The target is an amidohydrolase-related domain-containing protein from Halomonadaceae, and the sequence used may be just one domain of it.

Target sequence: MSKIVDAHAHVFTHQCQFANNPRHCPSYEAPLTTYLDLLDRWGIAHGVLVQPSFLGTHNDYLMECLRRHPKRLRGVAVLDPRVDDDELDEMETLGIQGSRLNWIGRTVDALQASQWRDLFCRLESRRWHVEIQAEGNTLLSILDLLAQWELDLVIDHFGRPKDNAWRDPVIDRLCEGKESQRYWVKCSAPYRSQGDGLSDVSKRLLESLGPHRLMWGSDWPWTEHEHLYSYEKALHDIGQWIPESELEQVTSETARRFYGFDG

The binder is a nanobody of 118 residues, numbered sequentially along the chain and not by an antibody scheme.

Starting design: QVKLEESGGGLVQAGGSLRLSCAASGRTSSIYWSGWFRQTPGKERELVAAINLGLDTTHYADSVKGRFTISRDNAKSTVYLQMNSLKPEDTAVYYCAALDIRSMKFYWGPGTQVTVSS

Modelled complex:
Amino acid sequence: MSKIVDAHAHVFTHQCQFANNPRHCPSYEAPLTTYLDLLDRWGIAHGVLVQPSFLGTHNDYLMECLRRHPKRLRGVAVLDPRVDDDELDEMETLGIQGSRLNWIGRTVDALQASQWRDLFCRLESRRWHVEIQAEGNTLLSILDLLAQWELDLVIDHFGRPKDNAWRDPVIDRLCEGKESQRYWVKCSAPYRSQGDGLSDVSKRLLESLGPHRLMWGSDWPWTEHEHLYSYEKALHDIGQWIPESELEQVTSETARRFYGFDG
Amino acid sequence: QVKLEESGGGLVQAGGSLRLSCAASGRTSSIYWSGWFRQTPGKERELVAAINLGLDTTHYADSVKGRFTISRDNAKSTVYLQMNSLKPEDTAVYYCAALDIRSMKFYWGPGTQVTVSS
Repeated sequence: MSKIVDAHAHVFTHQCQFANNPRHCPSYEAPLTTYLDLLDRWGIAHGVLVQPSFLGTHNDYLMECLRRHPKRLRGVAVLDPRVDDDELDEMETLGIQGSRLNWIGRTVDALQASQWRDLFCRLESRRWHVEIQAEGNTLLSILDLLAQWELDLVIDHFGRPKDNAWRDPVIDRLCEGKESQRYWVKCSAPYRSQGDGLSDVSKRLLESLGPHRLMWGSDWPWTEHEHLYSYEKALHDIGQWIPESELEQVTSETARRFYGFDG
Repeated sequence: QVKLEESGGGLVQAGGSLRLSCAASGRTSSIYWSGWFRQTPGKERELVAAINLGLDTTHYADSVKGRFTISRDNAKSTVYLQMNSLKPEDTAVYYCAALDIRSMKFYWGPGTQVTVSS
């Protein structure tokens, strides 16, 4: 098996339109050509581009990248809840298969508005997934809210645990059987978690969800952590978190099936 | 459980050629990525060339494109770096690396010195 998928990376240029008041705005570019060079350098077959939070709902560059490389790339957008169906149709044609909620430092109350509830219904109907960047009680509240729909839920960066793998309430929720078939977890970005022992978090997730619900991502270009991380380290780290017998599933088959790279 | 050993380094005049070899021993059947890195004192190691058997692809740093060629002899479990039109700035310790897909573990050789004189 040699068809590794990088299930989580970001691209942007200075020509992109940036969101208002982002929590962080990088001073450098991470263009598609640089990302594709990394994939070629390390022999990575496919990538999933996730709209970065600092570009907000301005998905134009993401869509351009997907148009250029429809066999190699898939996408996850950030949506305005009032996005029209024609735009969703175009995104779907380009290989966008879900929407990311960026809810670090934001209140969950905004997601209860009627326009968001309408969006979740439309995503459910299209069988798009919702990808969640949140942590702690905010993540738990979002999971409670989204239980109202039959949505596949992708949890970023192990769920950003803050405590021991066996005491963290987020990890407990992800592992509880009632909802477990709805969850996929991206094993990525260790520097975004405060808790130690991501190998133990991974072990617990493997035992509860199975390797067919875990997928690797590089989180390139490691915003705010560029000096601490590398593509080589991302490849090394997944080997630290996942036993050898499960690595092919987590680095390839899960994401290939989930994002439809097998055709 | 993979051991890598480089050979073929040495002193060469600018404009000359060298061929580096990286022999792999041990469990080599799951090695699907191999690469050559180089390092000069006080600087970080840089990837020079890489080969991927699963995708049947090669990759080169811009500074060596057109001059260096990476290749592999599967029967000998050996990866080669053919270095042509050598320049003094190519002087470095060259390290062979391999990635074992089953473990995601990188294996490194001890390195071989290449010195290009003017």

The site spans the target's N-terminus (M1 to I4), a helix running into a loop (D37 to A45), and helical residues between E232 and T251. The nanobody meets it with CDR1 (Y32, W33), CDR2 (N52, L55, H59), CDR3 (I101, S103, M104, F106) and framework residue L47. Every structure and outcome here is computed, and none comes from a binding measurement.

The first variant is M104F, in CDR3. The starting methionine rests against the target's I4, G239, L247 and T251, a mostly nonpolar patch. With this edit the nanobody is predicted to bind more tightly. F104 keeps I4, L247 and T251, gives up G239, and reaches the target's L235 and I238. The broad ring probably helps by covering more hydrophobic surface. M104F is carried forward as the best design so far.

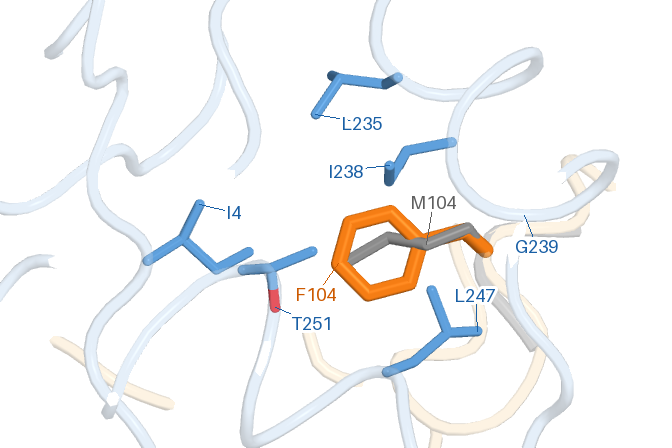
M104F beside the target's I4, L235, I238, G239, L247 and T251, with the old side chain gray, the new one orange and target residues blue. Only one of the repeated predictions is pictured each time, with dashes for its possible hydrogen bonds; some don't hold up in repeat predictions, and the text doesn't count them.

Next comes N52W, in CDR2. The asparagine lies against the target's G43 and hydrogen-bonds to its backbone. The prediction is weaker binding than for the best design so far, so N52 stays. W52 touches the target's D40, W42 and G43 but makes no such hydrogen bond. Its bulk may be hard to accommodate so near the target's main chain, and a wider footprint need not mean a better fit.

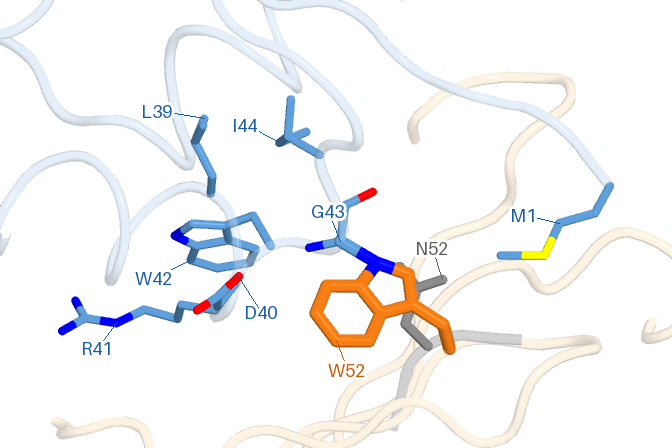
N52W and the target's M1 and L39 to I44.

Y32K edits CDR1, where the tyrosine contacts the target's M1 and I4 and hydrogen-bonds to the backbone of G43. This variant is predicted to bind more weakly and is set aside. K32 finds no lasting partner on the target. Tyrosine offers a flat nonpolar face and a hydroxyl in one fairly rigid side chain, a combination that a flexible, charged lysine seems unable to replace.

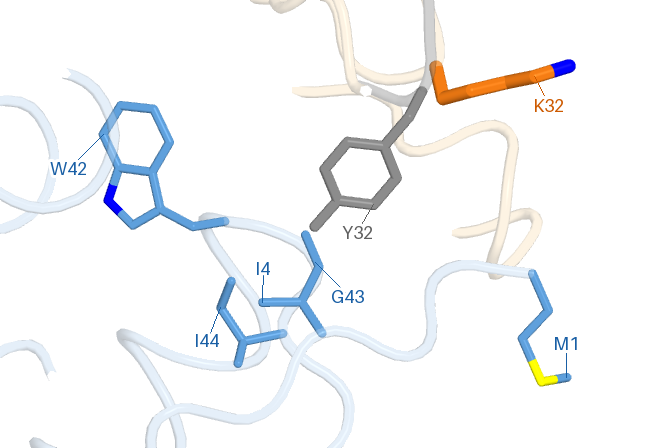
Y32K with the target's M1, I4, W42, G43 and I44.

H59D changes a CDR2 histidine that sits against the target's D37, D40 and R41, with a hydrogen bond to D37. Modelled binding is weaker, and the histidine is kept. D59 forms a salt bridge with R41, but it leaves D37 and D40, and the nanobody's N52 loses its hydrogen bond to the target's G43. The target's neighboring aspartates plausibly repel the new negative charge, offsetting the salt bridge.

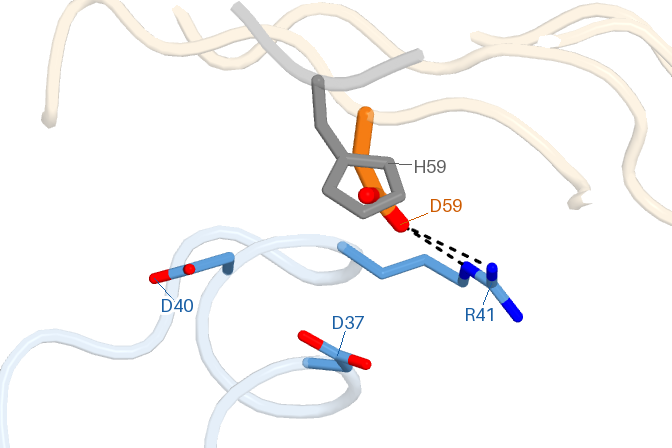
H59D near the target's D37, D40 and R41.

In G54R, arginine replaces a CDR2 glycine that only grazes the target's M1. The nanobody is expected to bind more weakly, so the edit is dropped. R54 makes no stable contact, and the nanobody's Y32 no longer rests on M1. The long side chain may disturb the target's N-terminus, or the loop may need glycine's backbone freedom; the contacts do not settle which.

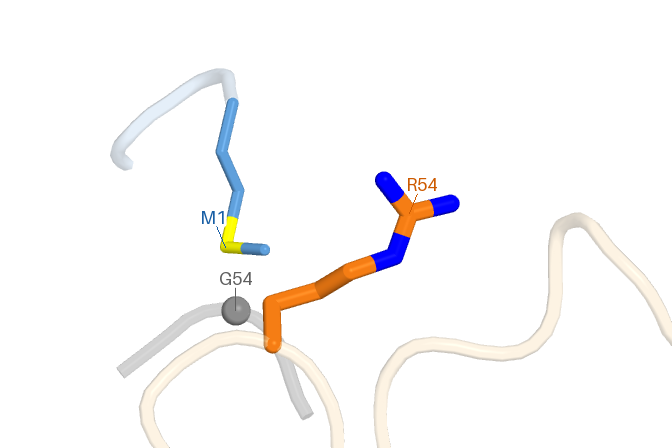
G54R and the target's M1.

F104L returns to CDR3, where the ring contacts the target's I4, L235, I238, L247 and T251. Binding is predicted to be weaker, and F104 remains. L104 retains only L247, while the nanobody's Y32 loses touch with the target's M1. Leucine is hydrophobic too, but it probably lacks the reach to span this patch.

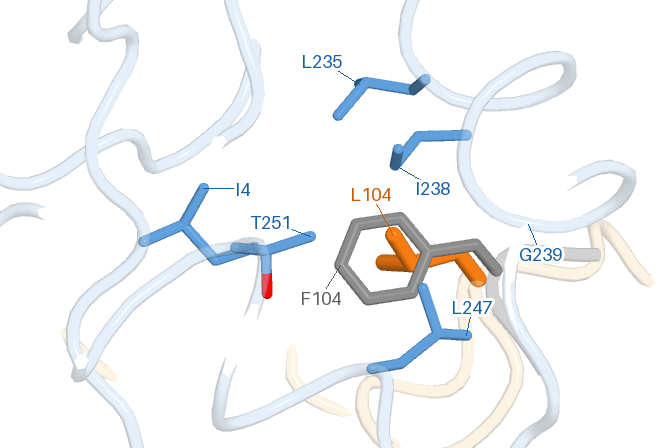
F104L among the target's I4, L235, I238, G239, L247 and T251.

L55E puts an acid in place of the CDR2 leucine that lies on the target's G43 and A45. The variant is predicted to bind about as tightly as the best design so far, which stays unchanged. E55 merely brushes the target's K3, and the nanobody's N52 loses both its packing and its hydrogen bond at the target's G43. The contacts do not explain why this costs so little, though they suggest that neither the leucine nor that hydrogen bond is essential.

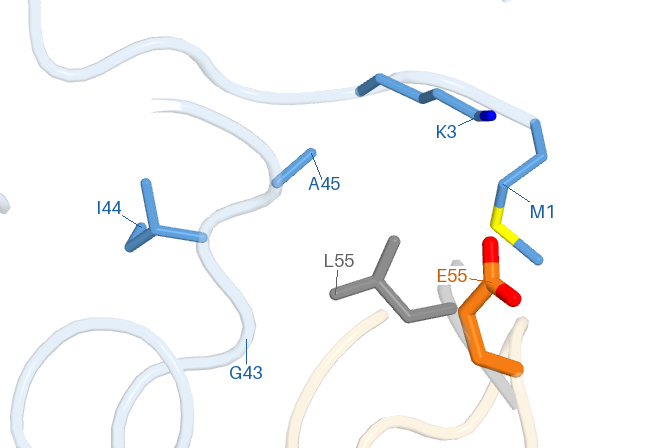
L55E with the target's M1, K3, G43, I44 and A45.

F104T swaps the ring on the target's I4, L235, I238, L247 and T251 for a small polar side chain. Predicted binding is far weaker, and the edit is discarded. No reliable bound arrangement emerges, so there are no new contacts to read. Threonine would presumably leave much of the patch uncovered and bring a hydroxyl into nonpolar surroundings.

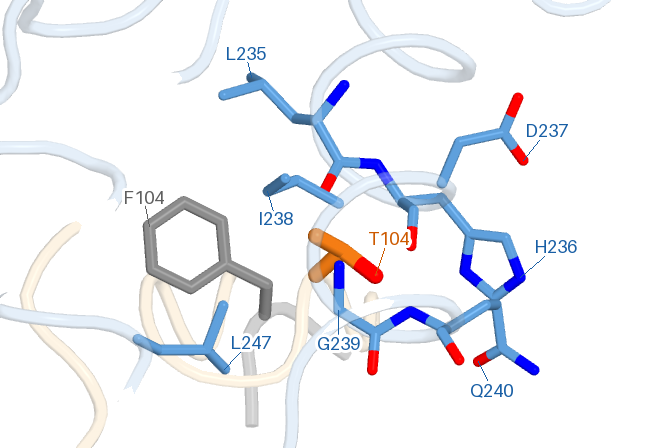
F104T laid onto the earlier design's pose, with the target's L235 to Q240 and L247.

F104R tries a long, charged side chain in place of the same ring, on the same nonpolar patch. This nanobody is predicted to bind much more weakly and is not kept. Its placement on the target is uncertain. Arginine has the length, but burying its charge among aliphatic side chains is likely to be costly.

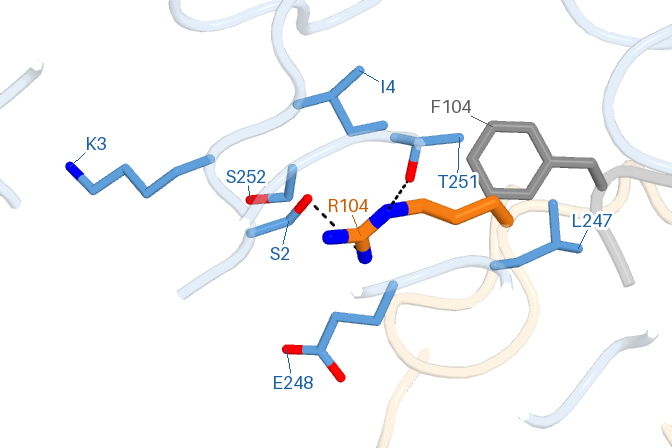
F104R with the target's S2, K3, I4, L247, E248, T251 and S252.

With F104V, the ring covering that patch gives way to a compact hydrophobic side chain. The model again predicts far weaker binding, and phenylalanine stays. The complex cannot be placed with confidence. Valine resembles threonine in shape but has no hydroxyl, which suggests that a short, branched side chain is a liability here even without polarity.

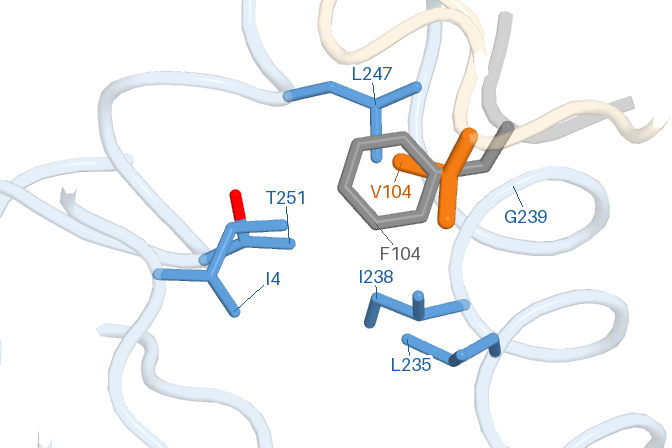
F104V beside the target's I4, L235, I238, G239, L247 and T251.

N52S shortens the CDR2 asparagine that contacts the target's G43 and hydrogen-bonds to its backbone. The variant is predicted to bind more tightly, making M104F+N52S the best design so far. S52 only skims G43, and the hydrogen bond is gone, so direct contacts do not account for the gain. Taken with the tryptophan result, it suggests that space is limited here and that a small side chain lets the surrounding residues settle.

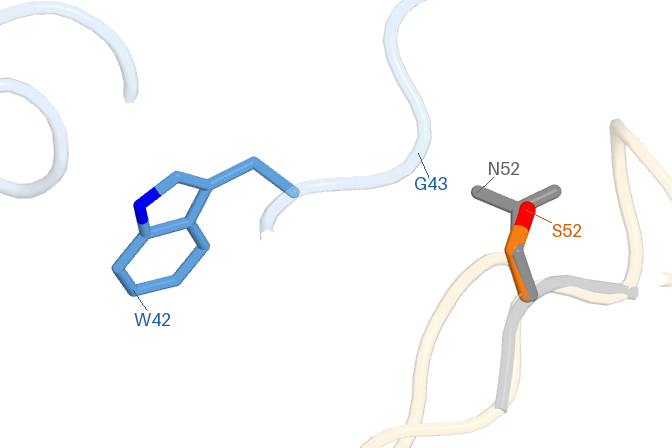
N52S next to the target's W42 and G43.

F104M restores the starting methionine, now alongside S52, replacing the ring on the target's I4, L235, I238, L247 and T251. Tighter binding is predicted, and this becomes the best design so far. M104 contacts the target's L235, I238, G239, L247 and T251, though not I4. Elsewhere, the nanobody's Y32 gains a hydrogen bond to the backbone of the target's I4, and its L55 reaches the target's K3. Phenylalanine is favored with N52 and methionine with S52, so the two positions appear coupled. Perhaps serine permits a slightly different seating that the flexible methionine follows better than a rigid ring.

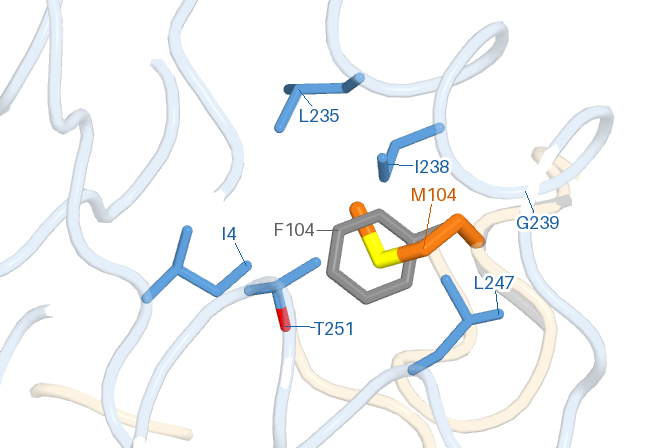
F104M among the target's I4, L235, I238, G239, L247 and T251.

L99G removes a CDR3 side chain that makes only slight contact with the target's L235. The result is predicted to bind more weakly, so L99 is retained. G99 has no persistent contact, and the nanobody's Y32 loses its packing on the target's M1 and its hydrogen bonds to the backbone of I4 and G43. The leucine may matter mainly as internal support, holding the binding loops in position.

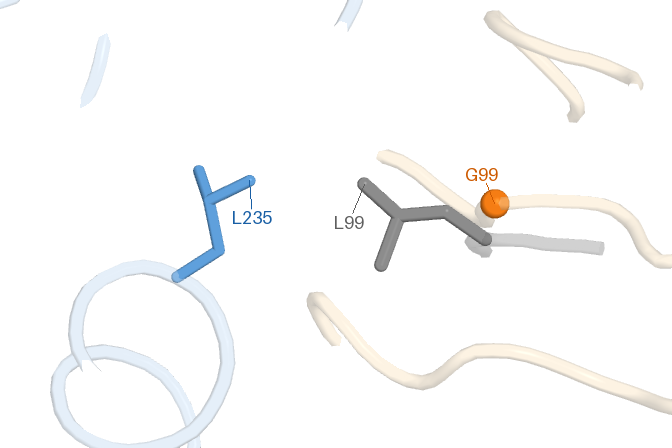
L99G and the target's L235.

L99D places a carboxylate where that leucine just reaches the target's L235. Computed binding is far weaker, and the edit is left out. No dependable bound pose is found. If the leucine does brace the loops, aspartate would both remove nonpolar support and add a charge that is hard to bury.

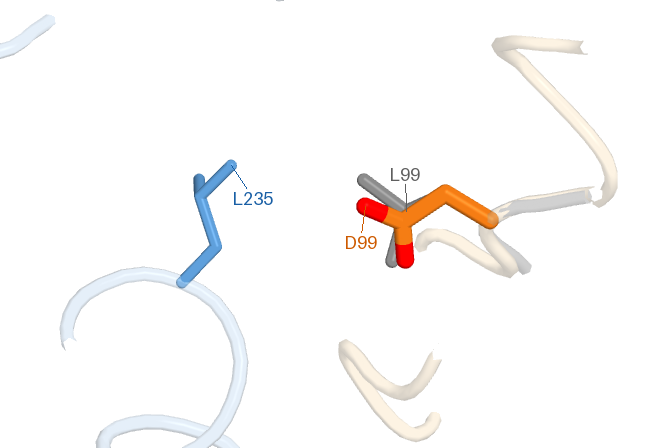
L99D laid onto the earlier design's pose, with the target's L235.

The best design overall differs from the start by N52S alone, since position 104 has returned to methionine. It is predicted to bind far more tightly than the starting design, with a confidently modelled interface.

Final design: QVKLEESGGGLVQAGGSLRLSCAASGRTSSIYWSGWFRQTPGKERELVAAISLGLDTTHYADSVKGRFTISRDNAKSTVYLQMNSLKPEDTAVYYCAALDIRSMKFYWGPGTQVTVSS

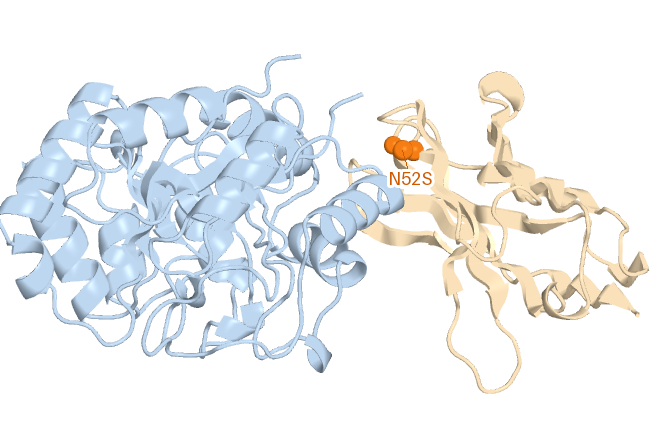
The whole final complex, with the target pale blue, the nanobody pale orange and the side chain changed by N52S as orange spheres.

Against this target, the predictions favor a large, uncharged hydrophobic side chain with good reach at nanobody position 104, covering the target's L235, I238, L247 and T251. Methionine does best when paired with a small serine at 52. They also favor tyrosine at 32, bridging the target's N-terminus and G43, histidine at 59 beside the target's D37, D40 and R41, glycine at 54, and leucine at 99 as a likely brace. Position 55 accepts leucine or glutamate.

The final model also has the nanobody's W33 on the target's W42 and the backbone of R41, L47 on R41, I101 on S2 and I4, F106 on W42, E232 and L235, and S103 and a salt-bridging R27 at E244. These positions are not varied, so their preferences remain untested. The predictions argue against short or charged side chains at 104, bulk at 52, arginine at 54, lysine at 32, an acid at 59, and glycine or aspartate at 99.